# Mutating a minibinder against a Mesorhizobium transglycosylase

The target is a transglycosylase SLT domain-containing protein from an unclassified Mesorhizobium.

Target sequence: MHCAAAPERTRETFKAFATCQASLYGLEPVLAHAVMEIESRFDPAVRGADGEIGLMQVMPATARMLGFRGSPEELGEPATNIAFGVRYPAQEKCGTAASKTLRSG

Starting binder sequence: EDRREMRKLAIVALVEVRKLDDEEIEEKAEEFADIRKKLGPEAFEEVFRVVRETVKEEKPDLVDDLERVYRRVVR

Modelled complex:
Amino acid sequence: MHCAAAPERTRETFKAFATCQASLYGLEPVLAHAVMEIESRFDPAVRGADGEIGLMQVMPATARMLGFRGSPEELGEPATNIAFGVRYPAQEKCGTAASKTLRSG
Amino acid sequence: EDRREMRKLAIVALVEVRKLDDEEIEEKAEEFADIRKKLGPEAFEEVFRVVRETVKEEKPDLVDDLERVYRRVVR
């Protein structure tokens, strides 16, 4: 199963894609929707002071750790940003031993 | 960095408030109180409002449990 992104750049299409992505990683869609509201207000152009990117304010280093290989510009694309933004909270919430080796600075 | 990571942790914690017994509600309220202290009361209220509204729309059965935890934090 994979998620298809609608071409429209609206709150509704971002929420729908995030719902699908959350399902892939076993997260509640509520989490992804709330993160986007708080971090970007559903504006994919938002950039954080520490280099956070996009709808879910994903750090490029975090995205790379999760398998992202594109440019920071590509990470700002809505579908890409949501996909990696959902992936990181899933890892944190799971709390598996393998994931617990990740250290914040 | 600290604030943004704390906001994301707050969202994770708030979403987990579902079908909790009384001990779990008390434990969760202590967790929320620590987050509120670190994040600040204004930022915490904004996060809680957004999560409550999202939970109400998507998982209405859990709103009461979420509210019970919240009331212990702010009393």
């Amino acid at each position: 199963m994979h998620c298809a992104a609608a071409p429209e750049r609206t709150r509704e299409t971002f929420k729908a894609f995030a719902t699908c992505q959350a399902s892939l990683y076993g997260l509640e869609p509520v989490l992804a929707h709330a993160v986007m509201e708080i971090e970007s207000r559903f504006d994919p152009a938002v950039r954080g002071a520490d280099g956070e990117i996009g709808l879910m304010q994903v750090m490029p280093a975090t995205a790379r750790m999760l398998g992202f290989r594109g440019s920071p510009e590509e990470l700002g694309e809505p579908a890409t940003n949501i996909a990696f933004g959902v992936r990181y909270p899933a890892q944190e919430k799971c709390g598996t031993a393998a994931s617990k080796t990740l250290r914040s600075g | 960095e600290d604030r943004r990571e704390m906001r994301k942790l707050a969202i994770v914690a708030l979403v987990e408030v579902r079908k909790l017994d009384d001990e779990e509600i008390e434990e969760k309220a202590e967790e929320f109180a620590d987050i509120r202290k670190k994040l600040g009361p204004e930022a915490f209220e904004e996060v809680f409002r957004v999560v409550r509204e999202t939970v109400k729309e998507e998982k209405p059965d859990l709103v009461d449990d979420l509210e019970r935890v919240y009331r212990r934090v702010v009393r």

All structures and effects on binding described here were computed, and none was measured in a laboratory.

## Candidate 1

Following Lys8Tyr + Val51Phe, the target was predicted to be bound far worse than by the starting design. The binder's Lys8, in helix 1, had lain against target Glu39 and hydrogen-bonded to the backbone of Met56 and Gln57. Binder Val51, in helix 3, had only grazed target Ala34. The variant had no reliable placement and was dropped. Either aromatic ring may have been too bulky.

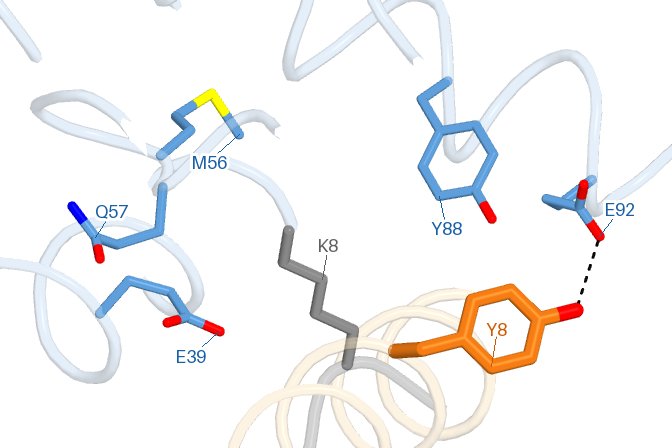
Lys8Tyr near target Glu39, Met56, Gln57, Tyr88 and Glu92, with the old side chain gray, the new one orange and target residues blue. These views use one predicted model apiece and draw its polar contacts as dashes; the text goes by what most predictions agree on, which may be fewer bonds.

## Candidate 2

The Lys59Leu variant engaged the target about as strongly as the starting design did in the model, and was not kept. The binder's Lys59, in the loop after helix 3, had formed a salt bridge with target Glu28, whereas leucine rested on target Val30. A hydrophobic contact apparently made up for the lost charge pair.

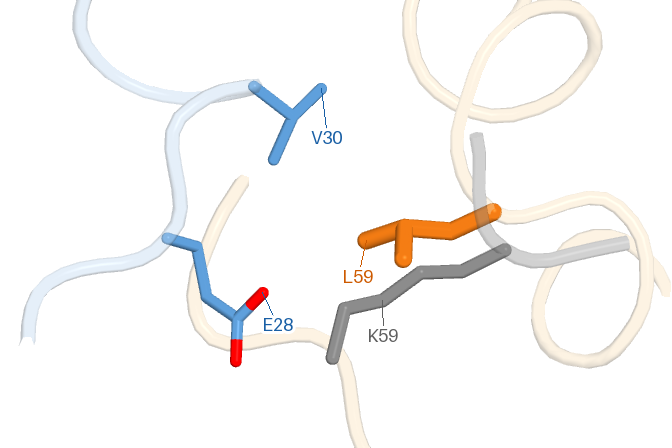
Lys59Leu with target Glu28 and Val30.

## Candidate 3

For Val50Met, the predicted result was a loss of binding relative to the starting design, which stayed in place. Val50, in the binder's helix 3, had nestled against target Ala34, Glu37 and Ile38, but methionine reached only Ile38. The binder shifted: its Ile11 and Val15 picked up target Glu39 and Ala34, respectively, while its Val47 lost Ile38. The longer side chain probably could not fit the space that valine filled.

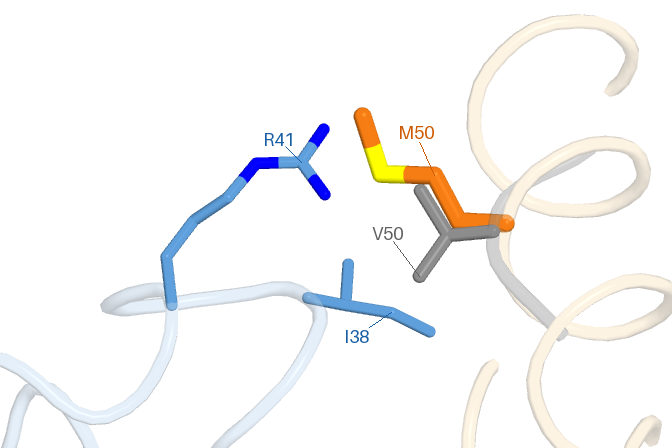
Val50Met near target Ile38 and Arg41, with the old binder laid onto the new pose.

## Candidate 4

Following Asp2Ser + Val55Ala, the target was predicted to be bound better, and this became the best design so far. Binder position 2, in the N-terminal loop, had no lasting contact with either side chain. Position 55, in helix 3, only brushed target Val30 before and after. The contacts did not explain the gain or show which mutation supplied it.

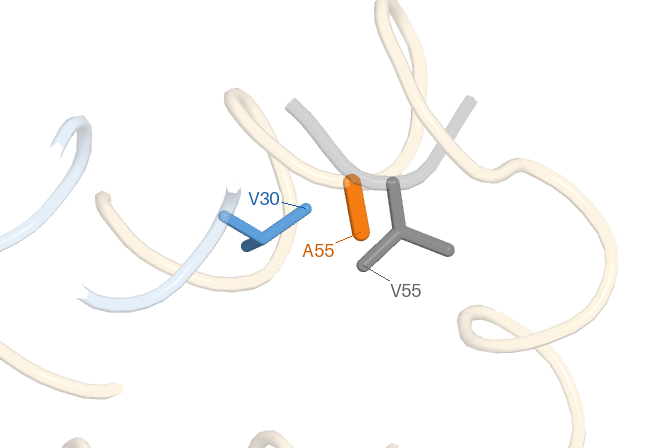
Val55Ala beside target Val30.

## Candidate 5

The Arg4Lys + Glu58Leu variant engaged the target more strongly in the model than the best design so far, and replaced it. In binder helix 1, Arg4 had formed salt bridges with target Glu39 and Glu52 and touched Gln57. Lysine kept the bridge to Glu39 and still lay against Glu52.

In binder helix 3, Glu58 had paired with target Lys15 and hydrogen-bonded to His33. Leucine gave up those bonds, stayed against target Val30 and His33, and added Pro29. Binder Thr54 also gained contact with His33. Leucine plausibly suited this largely nonpolar patch, though the mutations were not tested separately.

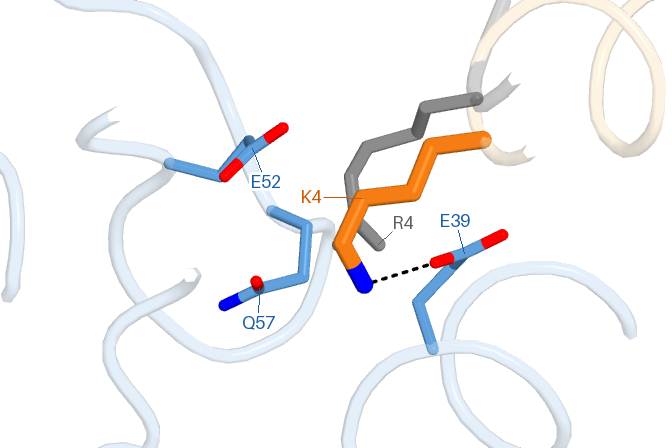
Arg4Lys with target Glu39, Glu52 and Gln57.

## Candidate 6

For Ile25Leu + Leu58Glu, the computed result was a loss of binding relative to the best design so far, and neither mutation was kept. Position 25, in binder helix 2, stayed clear of the target. Glu58 recovered its bonds to target Lys15 and His33 but lost Pro29, and binder Thr54 lost His33. This strengthened the inference that nonpolar packing was worth more than polar bonds at position 58, although Ile25Leu may have contributed.

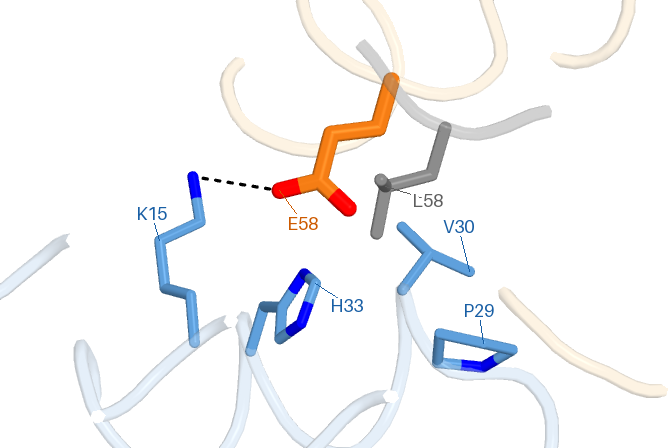
Leu58Glu with target Lys15, Pro29, Val30 and His33.

## Candidate 7

Following Glu5Ser + Arg18Asn, the target was predicted to be bound far worse, and the pair was discarded. Glu5, in binder helix 1, had only skimmed target Tyr88. The binder's loop residue Arg18 had formed a salt bridge with target Glu28, while sitting near the like charge of Lys93. The variant could not be placed with confidence. Losing that bridge may have mattered, as may replacing glutamate with serine, a poorer helix former.

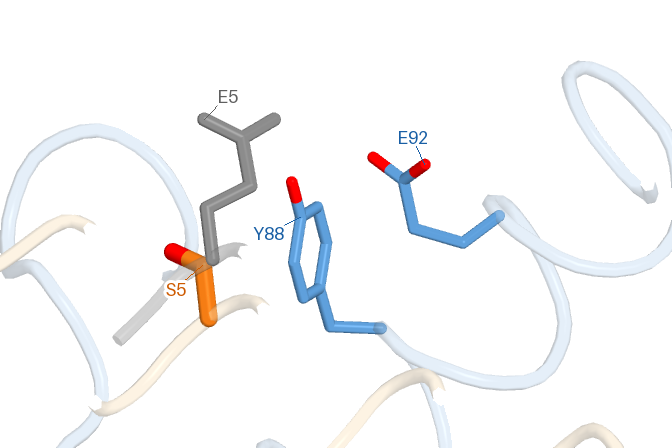
Glu5Ser near target Tyr88 and Glu92, with the variant laid onto the earlier design's pose.

## Candidate 8

The Val47Ile variant engaged the target far less strongly in the model than the best design so far, and was dropped. Val47, in binder helix 3, had rested on target Ile38. Isoleucine adds just one methylene group, yet no dependable binding arrangement emerged, suggesting very little spare room at this site.

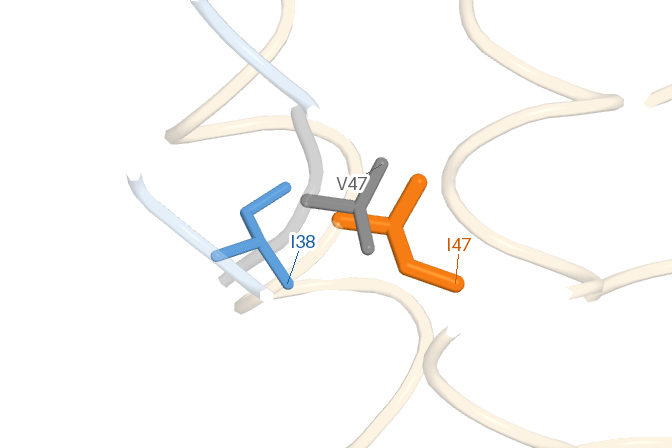
Val47Ile beside target Ile38, with the variant laid onto the earlier design's pose.

## Candidate 9

For Glu46Trp, the predicted result was a large loss of binding, and the mutation was not kept. Glu46, in binder helix 3, had made no persistent contact with the target, and with tryptophan the binder's placement became uncertain. No lost contact of Glu46 explained this, though the large indole ring may have crowded the edge of the interface.

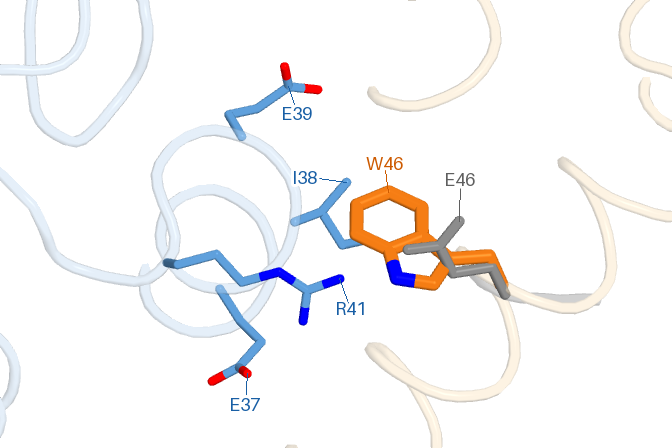
Glu46Trp near target Glu37, Ile38, Glu39 and Arg41, with the variant laid onto the earlier design's pose.

## Candidate 10

Following Val50Ile + Ala55Val, the target was predicted to be bound far worse, so the best design so far stood. In binder helix 3, Val50 had fitted against target Ala34, Glu37 and Ile38, and Ala55 had grazed Val30. The variant had no reliable placement. Since the starting design had accommodated Val55, crowding by Ile50 seemed the likelier cause, but it was not isolated.

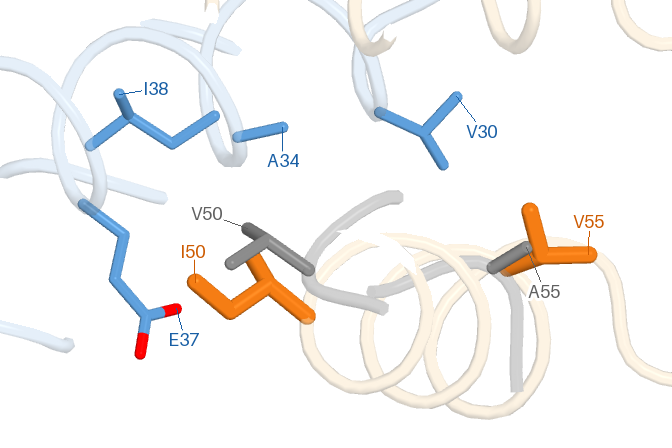
Val50Ile + Ala55Val with target Val30, Ala34, Glu37 and Ile38.

## Candidate 11

The Lys28Asn + Val51Trp variant engaged the target far less strongly in the model, and was discarded. Lys28, in binder helix 2, had been away from the interface, while binder Val51 had lightly touched target Val30 and Ala34. No convincing complex was found. As in candidate 1, an aromatic ring at position 51 may have lacked room, though each time another mutation came with it.

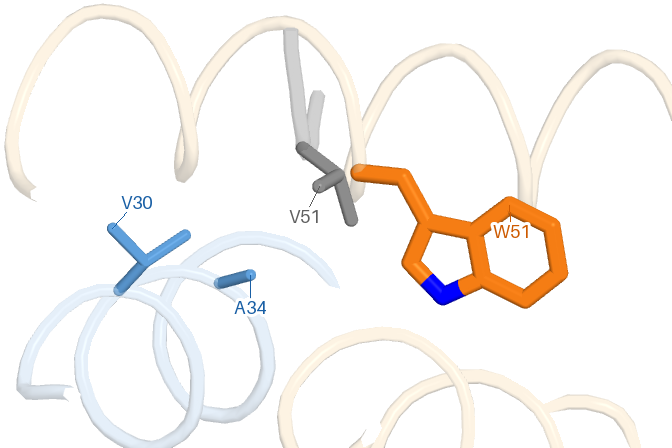
Val51Trp near target Val30 and Ala34, with the variant laid onto the earlier design's pose.

## Candidate 12

For Lys59Asn, the predicted result was a gain in binding, making this the best design so far. The binder's loop residue stayed against target Glu28 but exchanged its salt bridge for a hydrogen bond. Leu62, in binder helix 4, gained contact with target Glu28 and Val30, while binder Glu16 lost contact with target Lys93. As with leucine in candidate 2, the charge appeared dispensable. The short amide may have held Glu28 while letting the neighboring helix settle closer.

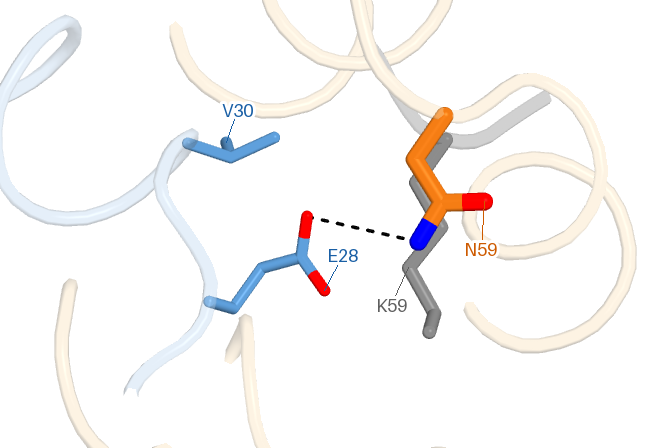
Lys59Asn with target Glu28 and Val30.

## Candidate 13

Following Val50Ala + Arg75Gly, the target was predicted to be bound far worse, and the pair was dropped. The binder's Ala50 still met target Glu37 and Ile38 but no longer reached Ala34. The binder shifted, its Ala55 losing target Val30 and its Leu62 losing both Glu28 and Val30. Its C-terminal position 75 had no steady contact in either form. Alanine probably underfilled a site that larger residues had seemed to crowd, though an effect of Arg75Gly could not be excluded.

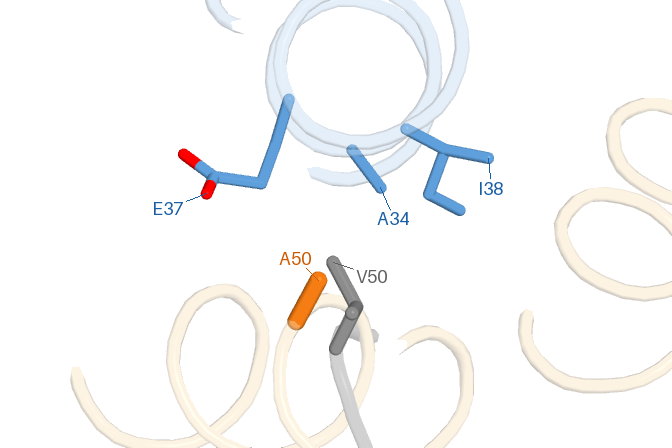
Val50Ala with target Ala34, Glu37 and Ile38.

## Candidate 14

The Lys8Leu + Ala10Leu variant engaged the target more strongly in the model than the best design so far, and took its place. Binder Lys8 had by now been lying against target Val35, still hydrogen-bonded to the backbone of Met56 and Gln57. Leucine traded these contacts for one with the ring of target Tyr88, a natural partner for a nonpolar side chain. Position 10, also in helix 1, stayed off the target.

Some packing was lost: binder Lys4 against target Glu39, binder Val12 against target Leu31, and binder Leu62 against target Glu28. The Tyr88 contact may have outweighed this, or Leu10 may have steadied the binder's fold.

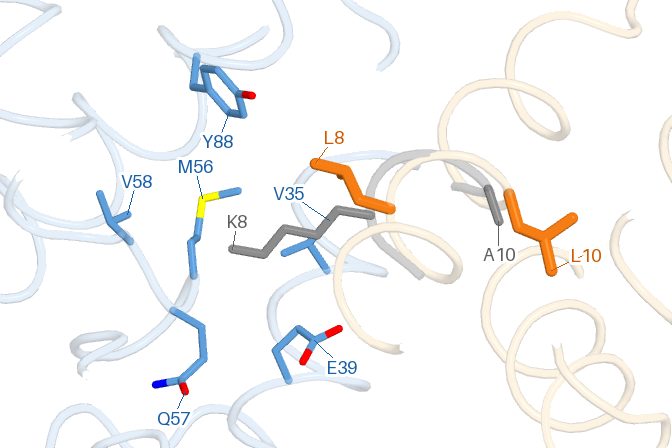
Lys8Leu + Ala10Leu with target Val35, Glu39, Met56, Gln57, Val58 and Tyr88.

## Candidate 15

For Glu46Tyr + Leu62Val, the predicted result was near parity with the best design so far, which was retained. Unlike glutamate, the binder's Tyr46 reached target Ile38, so this position could take a ring smaller than tryptophan's. Binder Val62 lost leucine's faint contact with target Val30, and binder Val15 and Asn59 both let go of target Glu28. A gain at one edge may have offset losses at the other.

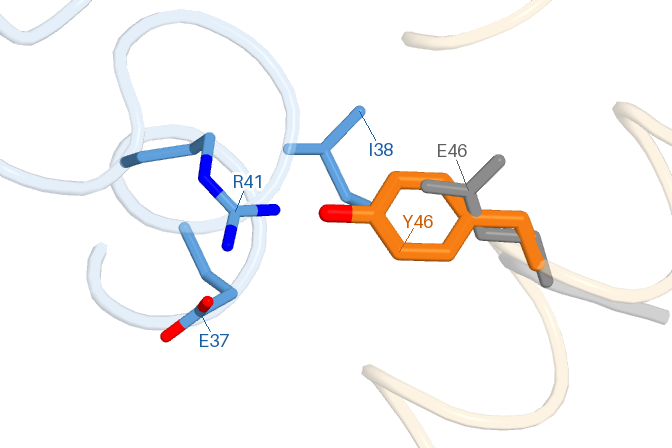
Glu46Tyr with target Glu37, Ile38 and Arg41.

## Candidate 16

Following Glu1Met, the target was predicted to be bound better than by the best design so far, and the mutation was kept. Neither residue at the binder's N-terminus made a lasting contact in these complexes, but binder Lys4 gained one with target Gln57. The effect was presumably indirect, perhaps from removing a negative charge near the target's acidic Glu39, Asp50 and Glu52.

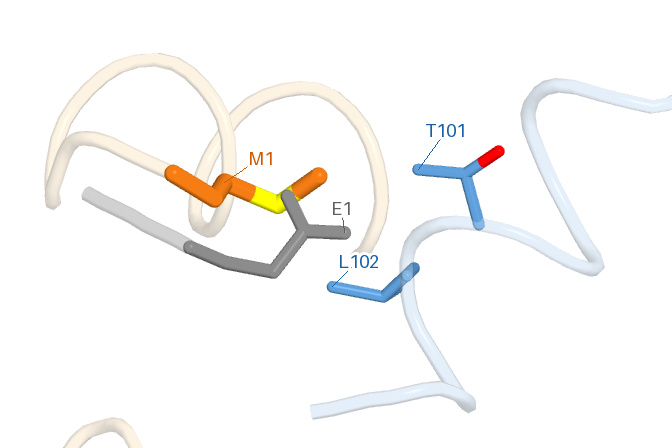
Glu1Met with target Thr101 and Leu102.

## The resulting design

Candidate 16 was the best overall, carrying Glu1Met + Asp2Ser + Arg4Lys + Lys8Leu + Ala10Leu + Val55Ala + Glu58Leu + Lys59Asn. It was predicted to bind far better than the starting design, with a confidently modelled interface.

Final binder sequence: MSRKEMRLLLIVALVEVRKLDDEEIEEKAEEFADIRKKLGPEAFEEVFRVVRETAKELNPDLVDDLERVYRRVVR

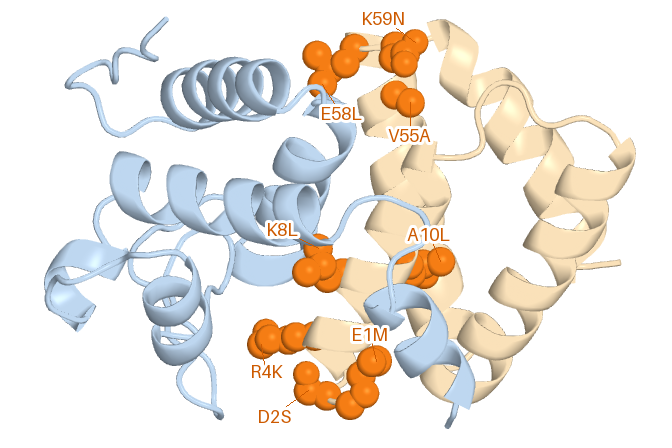
The whole final complex, with the target pale blue, the binder pale orange and side chains that differ from the start as orange spheres.

## What this target wants from a binder

The predictions favored a closely fitted nonpolar core formed by binder helices 1 and 3. Ile11 lay against target Leu31, Ala34, Val35 and Ile38, and Val15 against target Glu28, Val30 and Leu31, although neither position was varied. Valine was preferred at binder position 47, against target Ile38, and at position 50, against Ala34, Glu37 and Ile38.

Around that core, the better-ranked designs had leucine at position 58, covering target Pro29, Val30 and His33 with help from binder Thr54, and leucine at position 8, against target Tyr88. Both arrived alongside other mutations, so their individual shares remained uncertain.

At the acidic edges, the favored design kept the binder's positive Lys4 and Arg7 paired with target Glu39, and used a neutral hydrogen-bond donor, Asn59, against target Glu28. It also did without acidic residues at binder positions 1 and 2.

The predictions argued against enlarging binder Val47, resizing Val50 in either direction or placing tryptophan at position 46. On the weaker evidence of paired mutations, they also disfavored aromatic rings at position 51 and replacing Glu5 and Arg18 together.